# A minibinder against a Deinococcus DUF2087 protein

The target was a DUF2087 domain-containing protein from Deinococcus.

Target sequence: MSLTSLVQGSADVPFVEDPYEQRVLRAFLRGGKLLQIPAQRKKRDVVLRFLAGLFEPERRYPEAEVNALLGEYHPDFFTLRRELVGAGLLEREQGEYWRPEPTETPSRL

Starting binder: QPMSYSDFLERYERYYREHPRLRPRLRRIYRKGQRVMRQAFRGELSDDEVERKLRRALRELLRLVRDEEAALQ

Backbone model:
Amino acid sequence: MSLTSLVQGSADVPFVEDPYEQRVLRAFLRGGKLLQIPAQRKKRDVVLRFLAGLFEPERRYPEAEVNALLGEYHPDFFTLRRELVGAGLLEREQGEYWRPEPTETPSRL
Amino acid sequence: QPMSYSDFLERYERYYREHPRLRPRLRRIYRKGQRVMRQAFRGELSDDEVERKLRRALRELLRLVRDEEAALQ
Repeated sequence: MSLTSLVQGSADVPFVEDPYEQRVLRAFLRGGKLLQIPAQRKKRDVVLRFLAGLFEPERRYPEAEVNALLGEYHPDFFTLRRELVGAGLLEREQGEYWRPEPTETPSRL
Repeated sequence: QPMSYSDFLERYERYYREHPRLRPRLRRIYRKGQRVMRQAFRGELSDDEVERKLRRALRELLRLVRDEEAALQ
């Protein structure tokens, strides 16, 4: 593996501690684009959590802005938006979207 | 199963490769799908409208290929 390949991979894909999740992100993200929406639930969830991170906490987004942010990654922004809402990673009301606050105080905190 | 734009694109790309004689007609259907997505991007369609229009475009695609395959029998 060349040094150039390692650097580009790191620049294109955020670091995550979980080796499985890192492998998923490296497999599905390239050049700032999502190559495809993963068919397998576990891989798709990793990608969706990454995409949810594009949204600032405590901010509401109009639908057009959500479409624009997701469309930068994949032409099927519509499916991505629906999947994010269906996974509970975004909530929506009357054409506005936001990241829900974490629903839990950690059970041991 | 929900019909997605990704499903439409995957089918289009496969049929485009496999059916050279149909390419002009396939491109016309592709442009219909693109128009739906542009309208969706601009917020001009409800979610239900996007789903209906994409489903219609995919059905056109499937019918075109089915008719071509039947004609070759």

All structures and binding effects here were predicted from computer models of the interface, and none was measured.

## Helix 2 and target F77

The first variant, A40→F, replaced a binder alanine that lay against target F77 and hydrogen-bonded through its backbone to target N67. After this mutation, predicted affinity was far lower than for the parent, the best design so far. No reliable bound arrangement emerged, probably because a ring could not fit where a methyl group had sat.

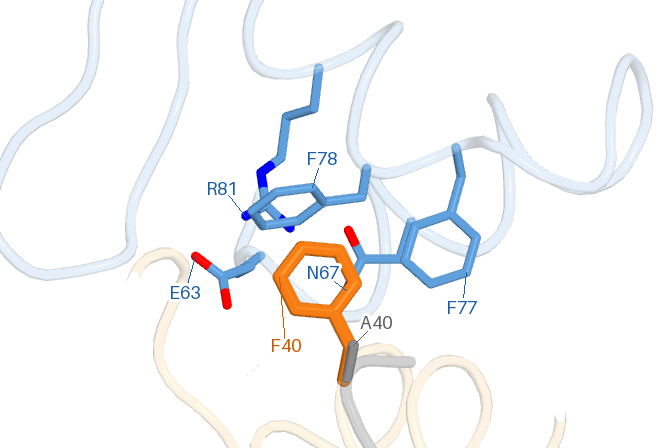
A40→F overlaid on the parent's pose near target N67, F77 and F78, with the old side chain gray, the new one orange and target residues blue. Throughout, dashed lines are the polar contacts of just the one model drawn; the text goes by what most predictions agree on, which may be fewer bonds.

F41→E changed the next residue, which touched target N67, A68 and F77 and made its own backbone hydrogen bond to N67. Computed affinity increased, and this variant became the parent. The glutamate kept the hydrogen bond and the F77 contact but gave up the other packing, so the contacts did not explain the gain.

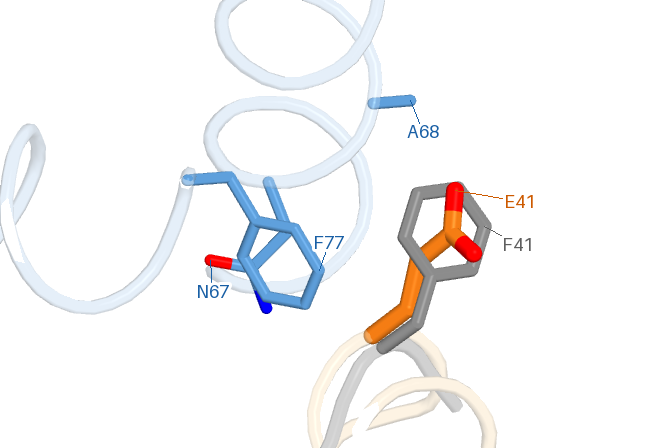
F41→E beside target N67, A68 and F77.

E41→Y/V50→T altered that glutamate, still against target F77, and a helix 3 valine resting on target F78. Predicted target engagement improved, and both mutations were carried forward. Y41 recovered the packing on N67 and A68, while T50 stayed on F78. The broader ring may have helped, but neither mutation was tested alone.

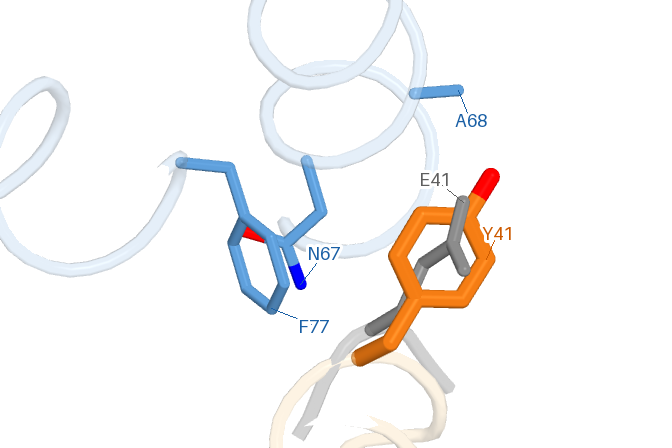
E41→Y beside target N67, A68 and F77.

## Helix 3 and the target's arginines

D47→A removed a binder carboxylate that formed salt bridges with target R81 and R92 and lay against F78. Afterwards, predicted affinity was much lower, and the model could not place the binder with confidence. Alanine cannot pair with arginine, so the lost salt bridges were the likely cause.

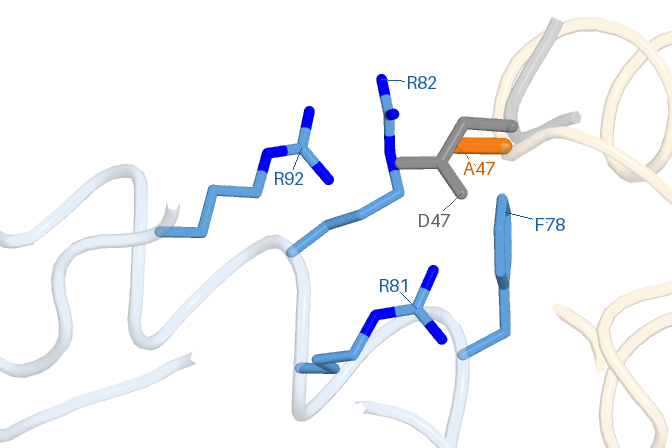
D47→A overlaid on the parent's pose, with target F78, R81, R82 and R92.

Y41→W/D47→E enlarged both the ring on target N67, A68 and F77 and the acid between target R81 and R92. Relative to the parent, computed affinity decreased steeply, with no dependable docking. Either larger side chain might have fitted poorly, and this pair could not distinguish them.

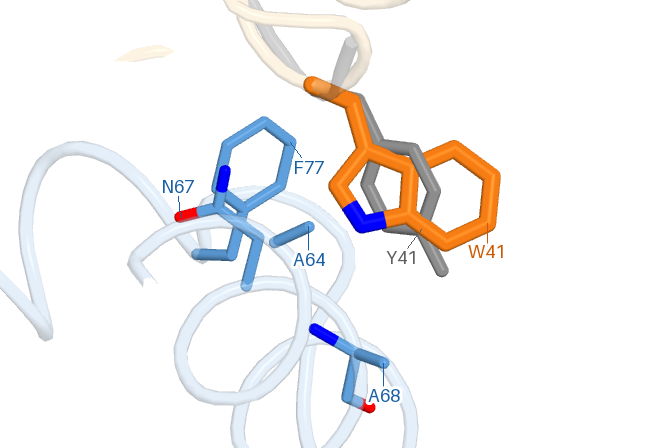
Y41→W overlaid on the parent's pose, with target A64, N67, A68 and F77.

## Helix 1 and the target loop at P75 and D76

Y5→L replaced a binder tyrosine lying over target P75 and D76. Modelled engagement was greatly reduced, and the binding position became uncertain. Aromatic rings stack well on proline, and a branched leucine probably could not supply that flat surface.

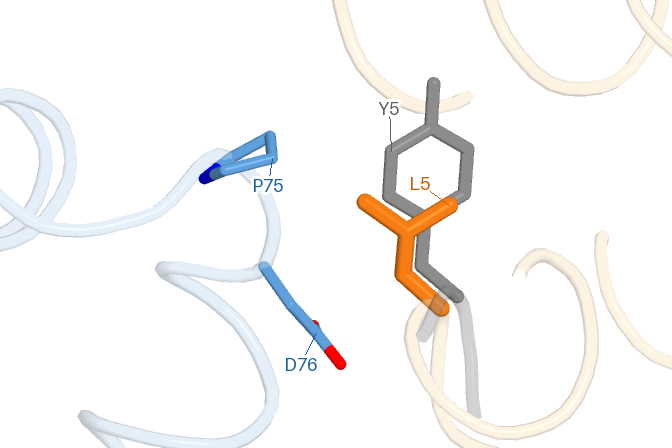
Y5→L beside target P75 and D76.

S6→E/R11→L changed a serine that hydrogen-bonded to target D76, through both backbone and side chain, and an arginine with no persistent target contact. After these mutations, predicted affinity was far lower, and no convincing complex formed in the model. I suspect the glutamate, which put an acid in place of a hydrogen-bond donor beside D76, though R11→L may have contributed.

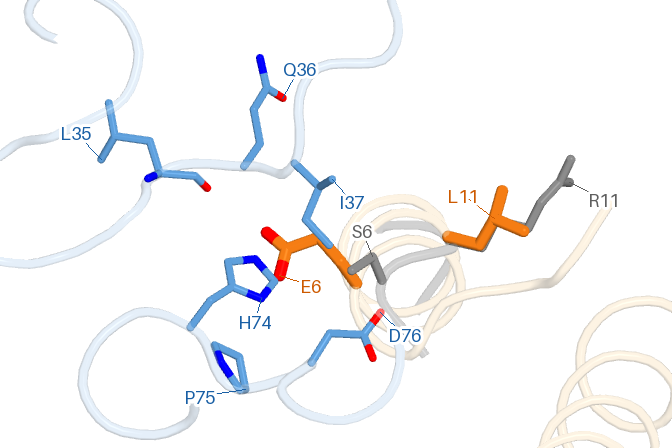
S6→E/R11→L overlaid on the parent's pose, with target residues including H74, P75 and D76.

## Across the three helices

S4→E/D47→N altered a serine that only grazed target D76 and T79, and the aspartate bridging target R81 and R92. Computed affinity fell sharply against the parent, leaving no trustworthy placement. Asparagine has aspartate's size without its charge, which would weaken the arginine pairing, but a new acid near D76 could also have hurt.

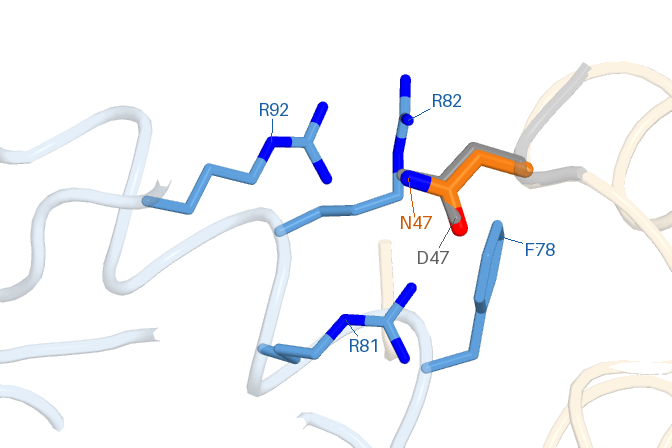
D47→N overlaid on the parent's pose, with target F78, R81, R82 and R92.

Y5→R/A40→L exchanged the ring over target P75 and D76 and the methyl group against target F77. Predicted engagement was much reduced, and the model settled on no clear binding mode. Ring loss at 5 and crowding at 40 were both plausible, given the earlier single mutations.

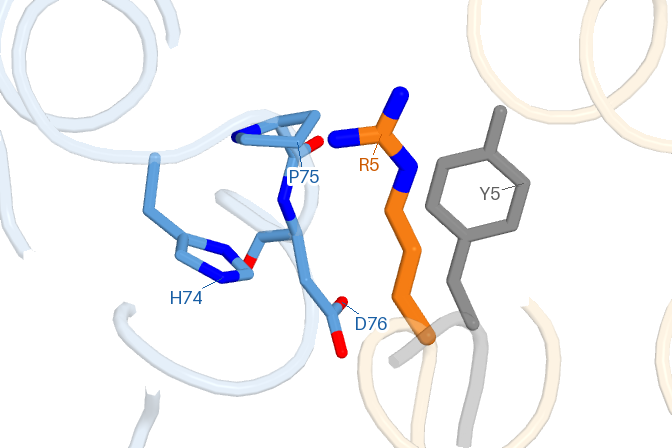
Y5→R overlaid on the parent's pose, with target H74, P75 and D76.

D47→E, now alone, lengthened the acid that paired with target R81 and R92 by one methylene. With this mutation, predicted affinity was far lower and the docking unreliable. Charge alone was evidently insufficient, and the site seemed to need aspartate's shorter reach. This mutation could also account for the Y41→W/D47→E result, leaving tryptophan's effect unknown.

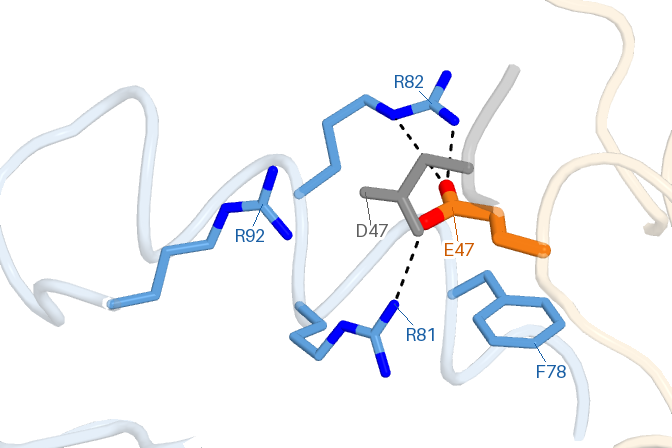
D47→E beside target F78, R81, R82 and R92.

A40→F/D47→E combined changes to the alanine on target F77 and the aspartate at target R81 and R92. Computed affinity decreased greatly from the parent's, again without a credible complex. Each mutation had been damaging alone, and neither appeared to compensate for the other.

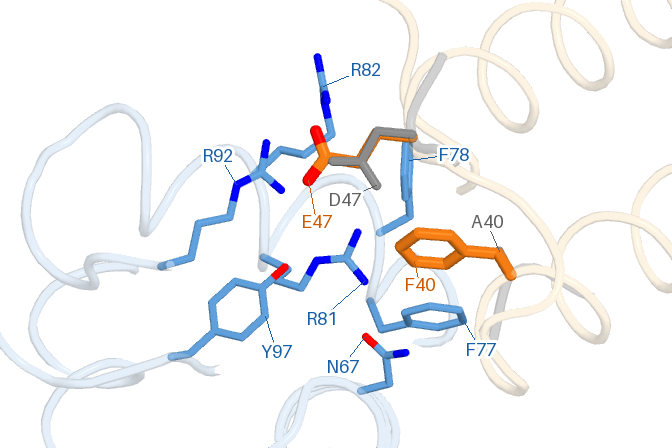
A40→F/D47→E overlaid on the parent's pose, with target residues including F77, F78, R81 and R92.

E68→D shortened an acid late in the binder's helix 3 that had no lasting contact with the target. Modelled engagement was reduced, though less severely. D68 made no stable contact either, so the interface offered no explanation. Aspartate's weaker helix preference may have mattered.

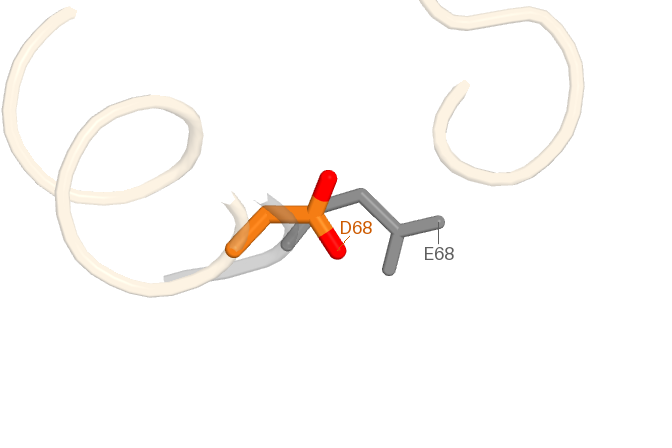
E68→D, with no target residue close enough to draw.

Y5→R/S6→E replaced the neighbouring binder residues that covered target P75 and hydrogen-bonded to D76. After the pair, predicted affinity was much lower, and the binder had no well-defined position. Any attraction between arginine and D76 apparently could not offset losing the ring and the hydroxyl, although their separate costs were unresolved.

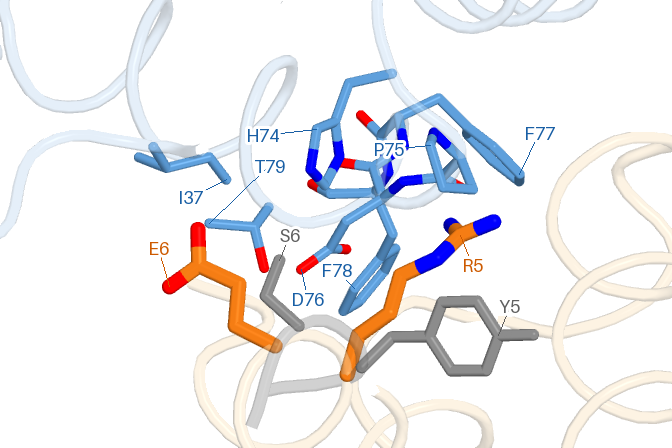
Y5→R/S6→E overlaid on the parent's pose, with target residues including H74, P75, D76 and F77.

Y41→N put a small amide in place of the ring against target N67, A68 and F77. Compared with the parent, computed affinity dropped steeply. N41 kept the backbone hydrogen bond and the F77 contact but lost the remaining packing. Glutamate had made those same contacts and outperformed phenylalanine, so lost packing was not a sufficient explanation. Asparagine's shorter reach or poor helix preference might have contributed.

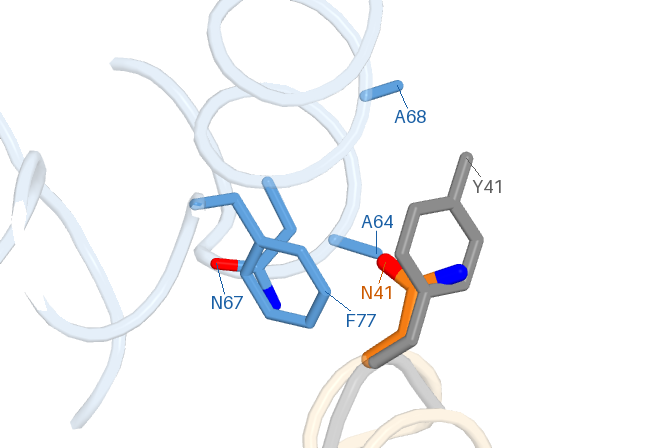
Y41→N beside target A64, N67, A68 and F77.

## The binder's N-terminal region and the central interface

S6→N/L9→V changed the serine bonded to target D76 and the leucine resting on target P75. Predicted engagement was strongly reduced. N6 touched target H74 and kept the backbone bond to D76 but lost the side-chain bond, while V9 no longer reached the target consistently. Both losses probably loosened the hold on this loop.

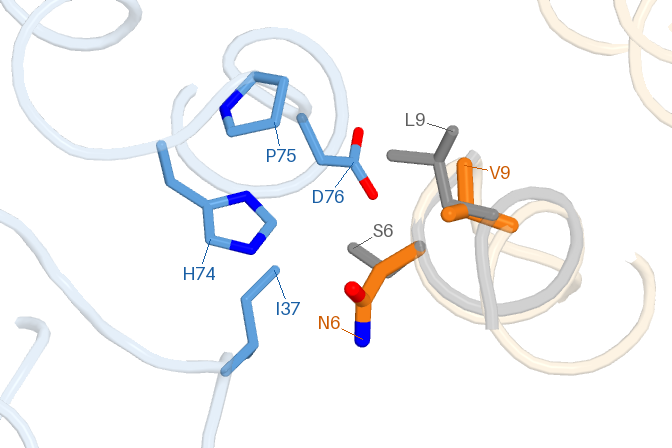
S6→N/L9→V beside target I37, H74, P75 and D76.

S4→T/E10→N altered the serine skimming target D76 and T79, and a glutamate with no regular target contact. After these mutations, predicted affinity was far higher, and this variant became the parent. Neither new side chain held a contact, but binder Q1 now hydrogen-bonded to target R82 and lay against R82 and E83. The benefit may have come indirectly from a repositioned N-terminus, and could not be assigned to either mutation.

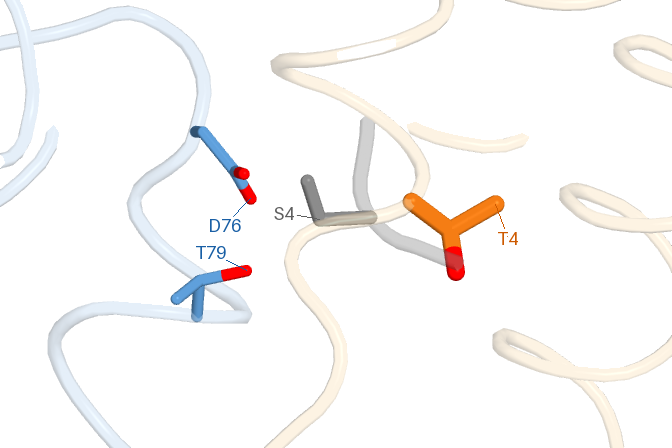
S4→T near target D76 and T79.

A40→I/E51→D changed the alanine against target F77 and N67, and a glutamate that touched target F78 and formed a salt bridge with R82. Computed affinity decreased greatly, so the parent was retained. D51 preserved both interactions. I40 touched F77 and F78 but lacked the backbone bond to N67, and the Q1 contacts disappeared. Extra bulk at 40 may have shifted the binder, though the shorter acid could have shared responsibility.

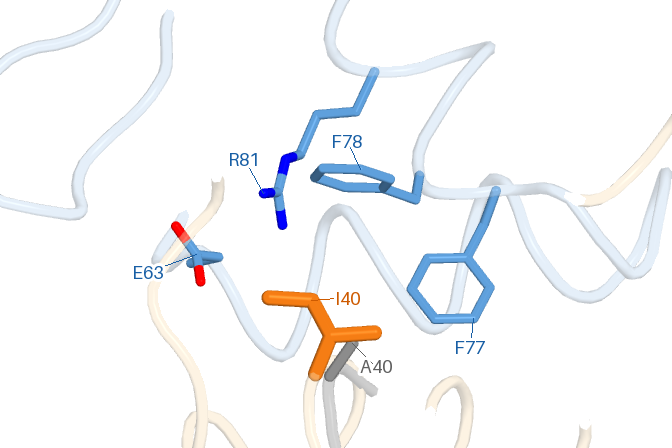
A40→I beside target E63, F77, F78 and R81.

## What the target wants from a binder

The best design overall carried S4→T/E10→N/F41→Y/V50→T. Its modelled interface was confident, and its predicted affinity was far above the starting binder's.

Final binder: QPMTYSDFLNRYERYYREHPRLRPRLRRIYRKGQRVMRQAYRGELSDDETERKLRRALRELLRLVRDEEAALQ

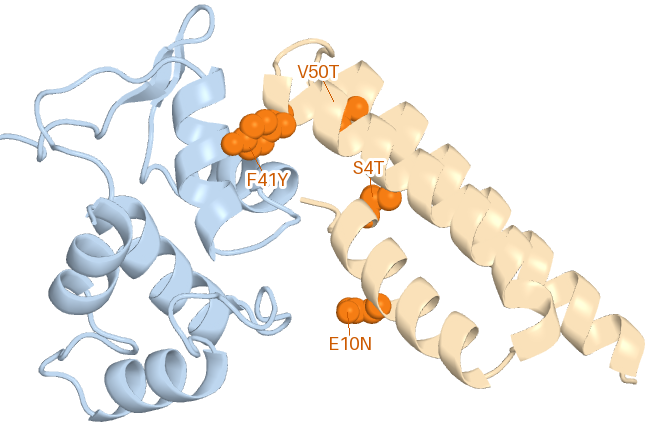
The final complex, with the target pale blue, the binder pale orange and side chains differing from the start as orange spheres.

The predictions favored a binder that enclosed target P75 through F78 and paired acids with the nearby arginines. On helix 1, that meant an aromatic Y5 and a leucine at 9 over P75, with the small hydroxyl of S6 bonded to D76. On helix 2, M37, a small A40 and Y41 met target F77, with backbone bonds to N67. Tyrosine was the residue retained at 41, but glutamate showed that a ring was not essential.

On helix 3, the models favored aspartate specifically at 47, paired with target R81 and R92 despite the nearby like charge of E63. Binder E51 paired with R82 and joined T50 and L54 around F78. T4 and N10 were favored together, in a design where Q1 reached target R82 and E83, and M3 lay on target I37 and T79.

The predictions argued against bulk at 40, removing the ring at 5, asparagine at 41, aspartate at 68, and neutralizing or lengthening D47. Replacing S6, shortening L9 and shortening E51 also looked unfavorable, although each was tested only alongside another mutation.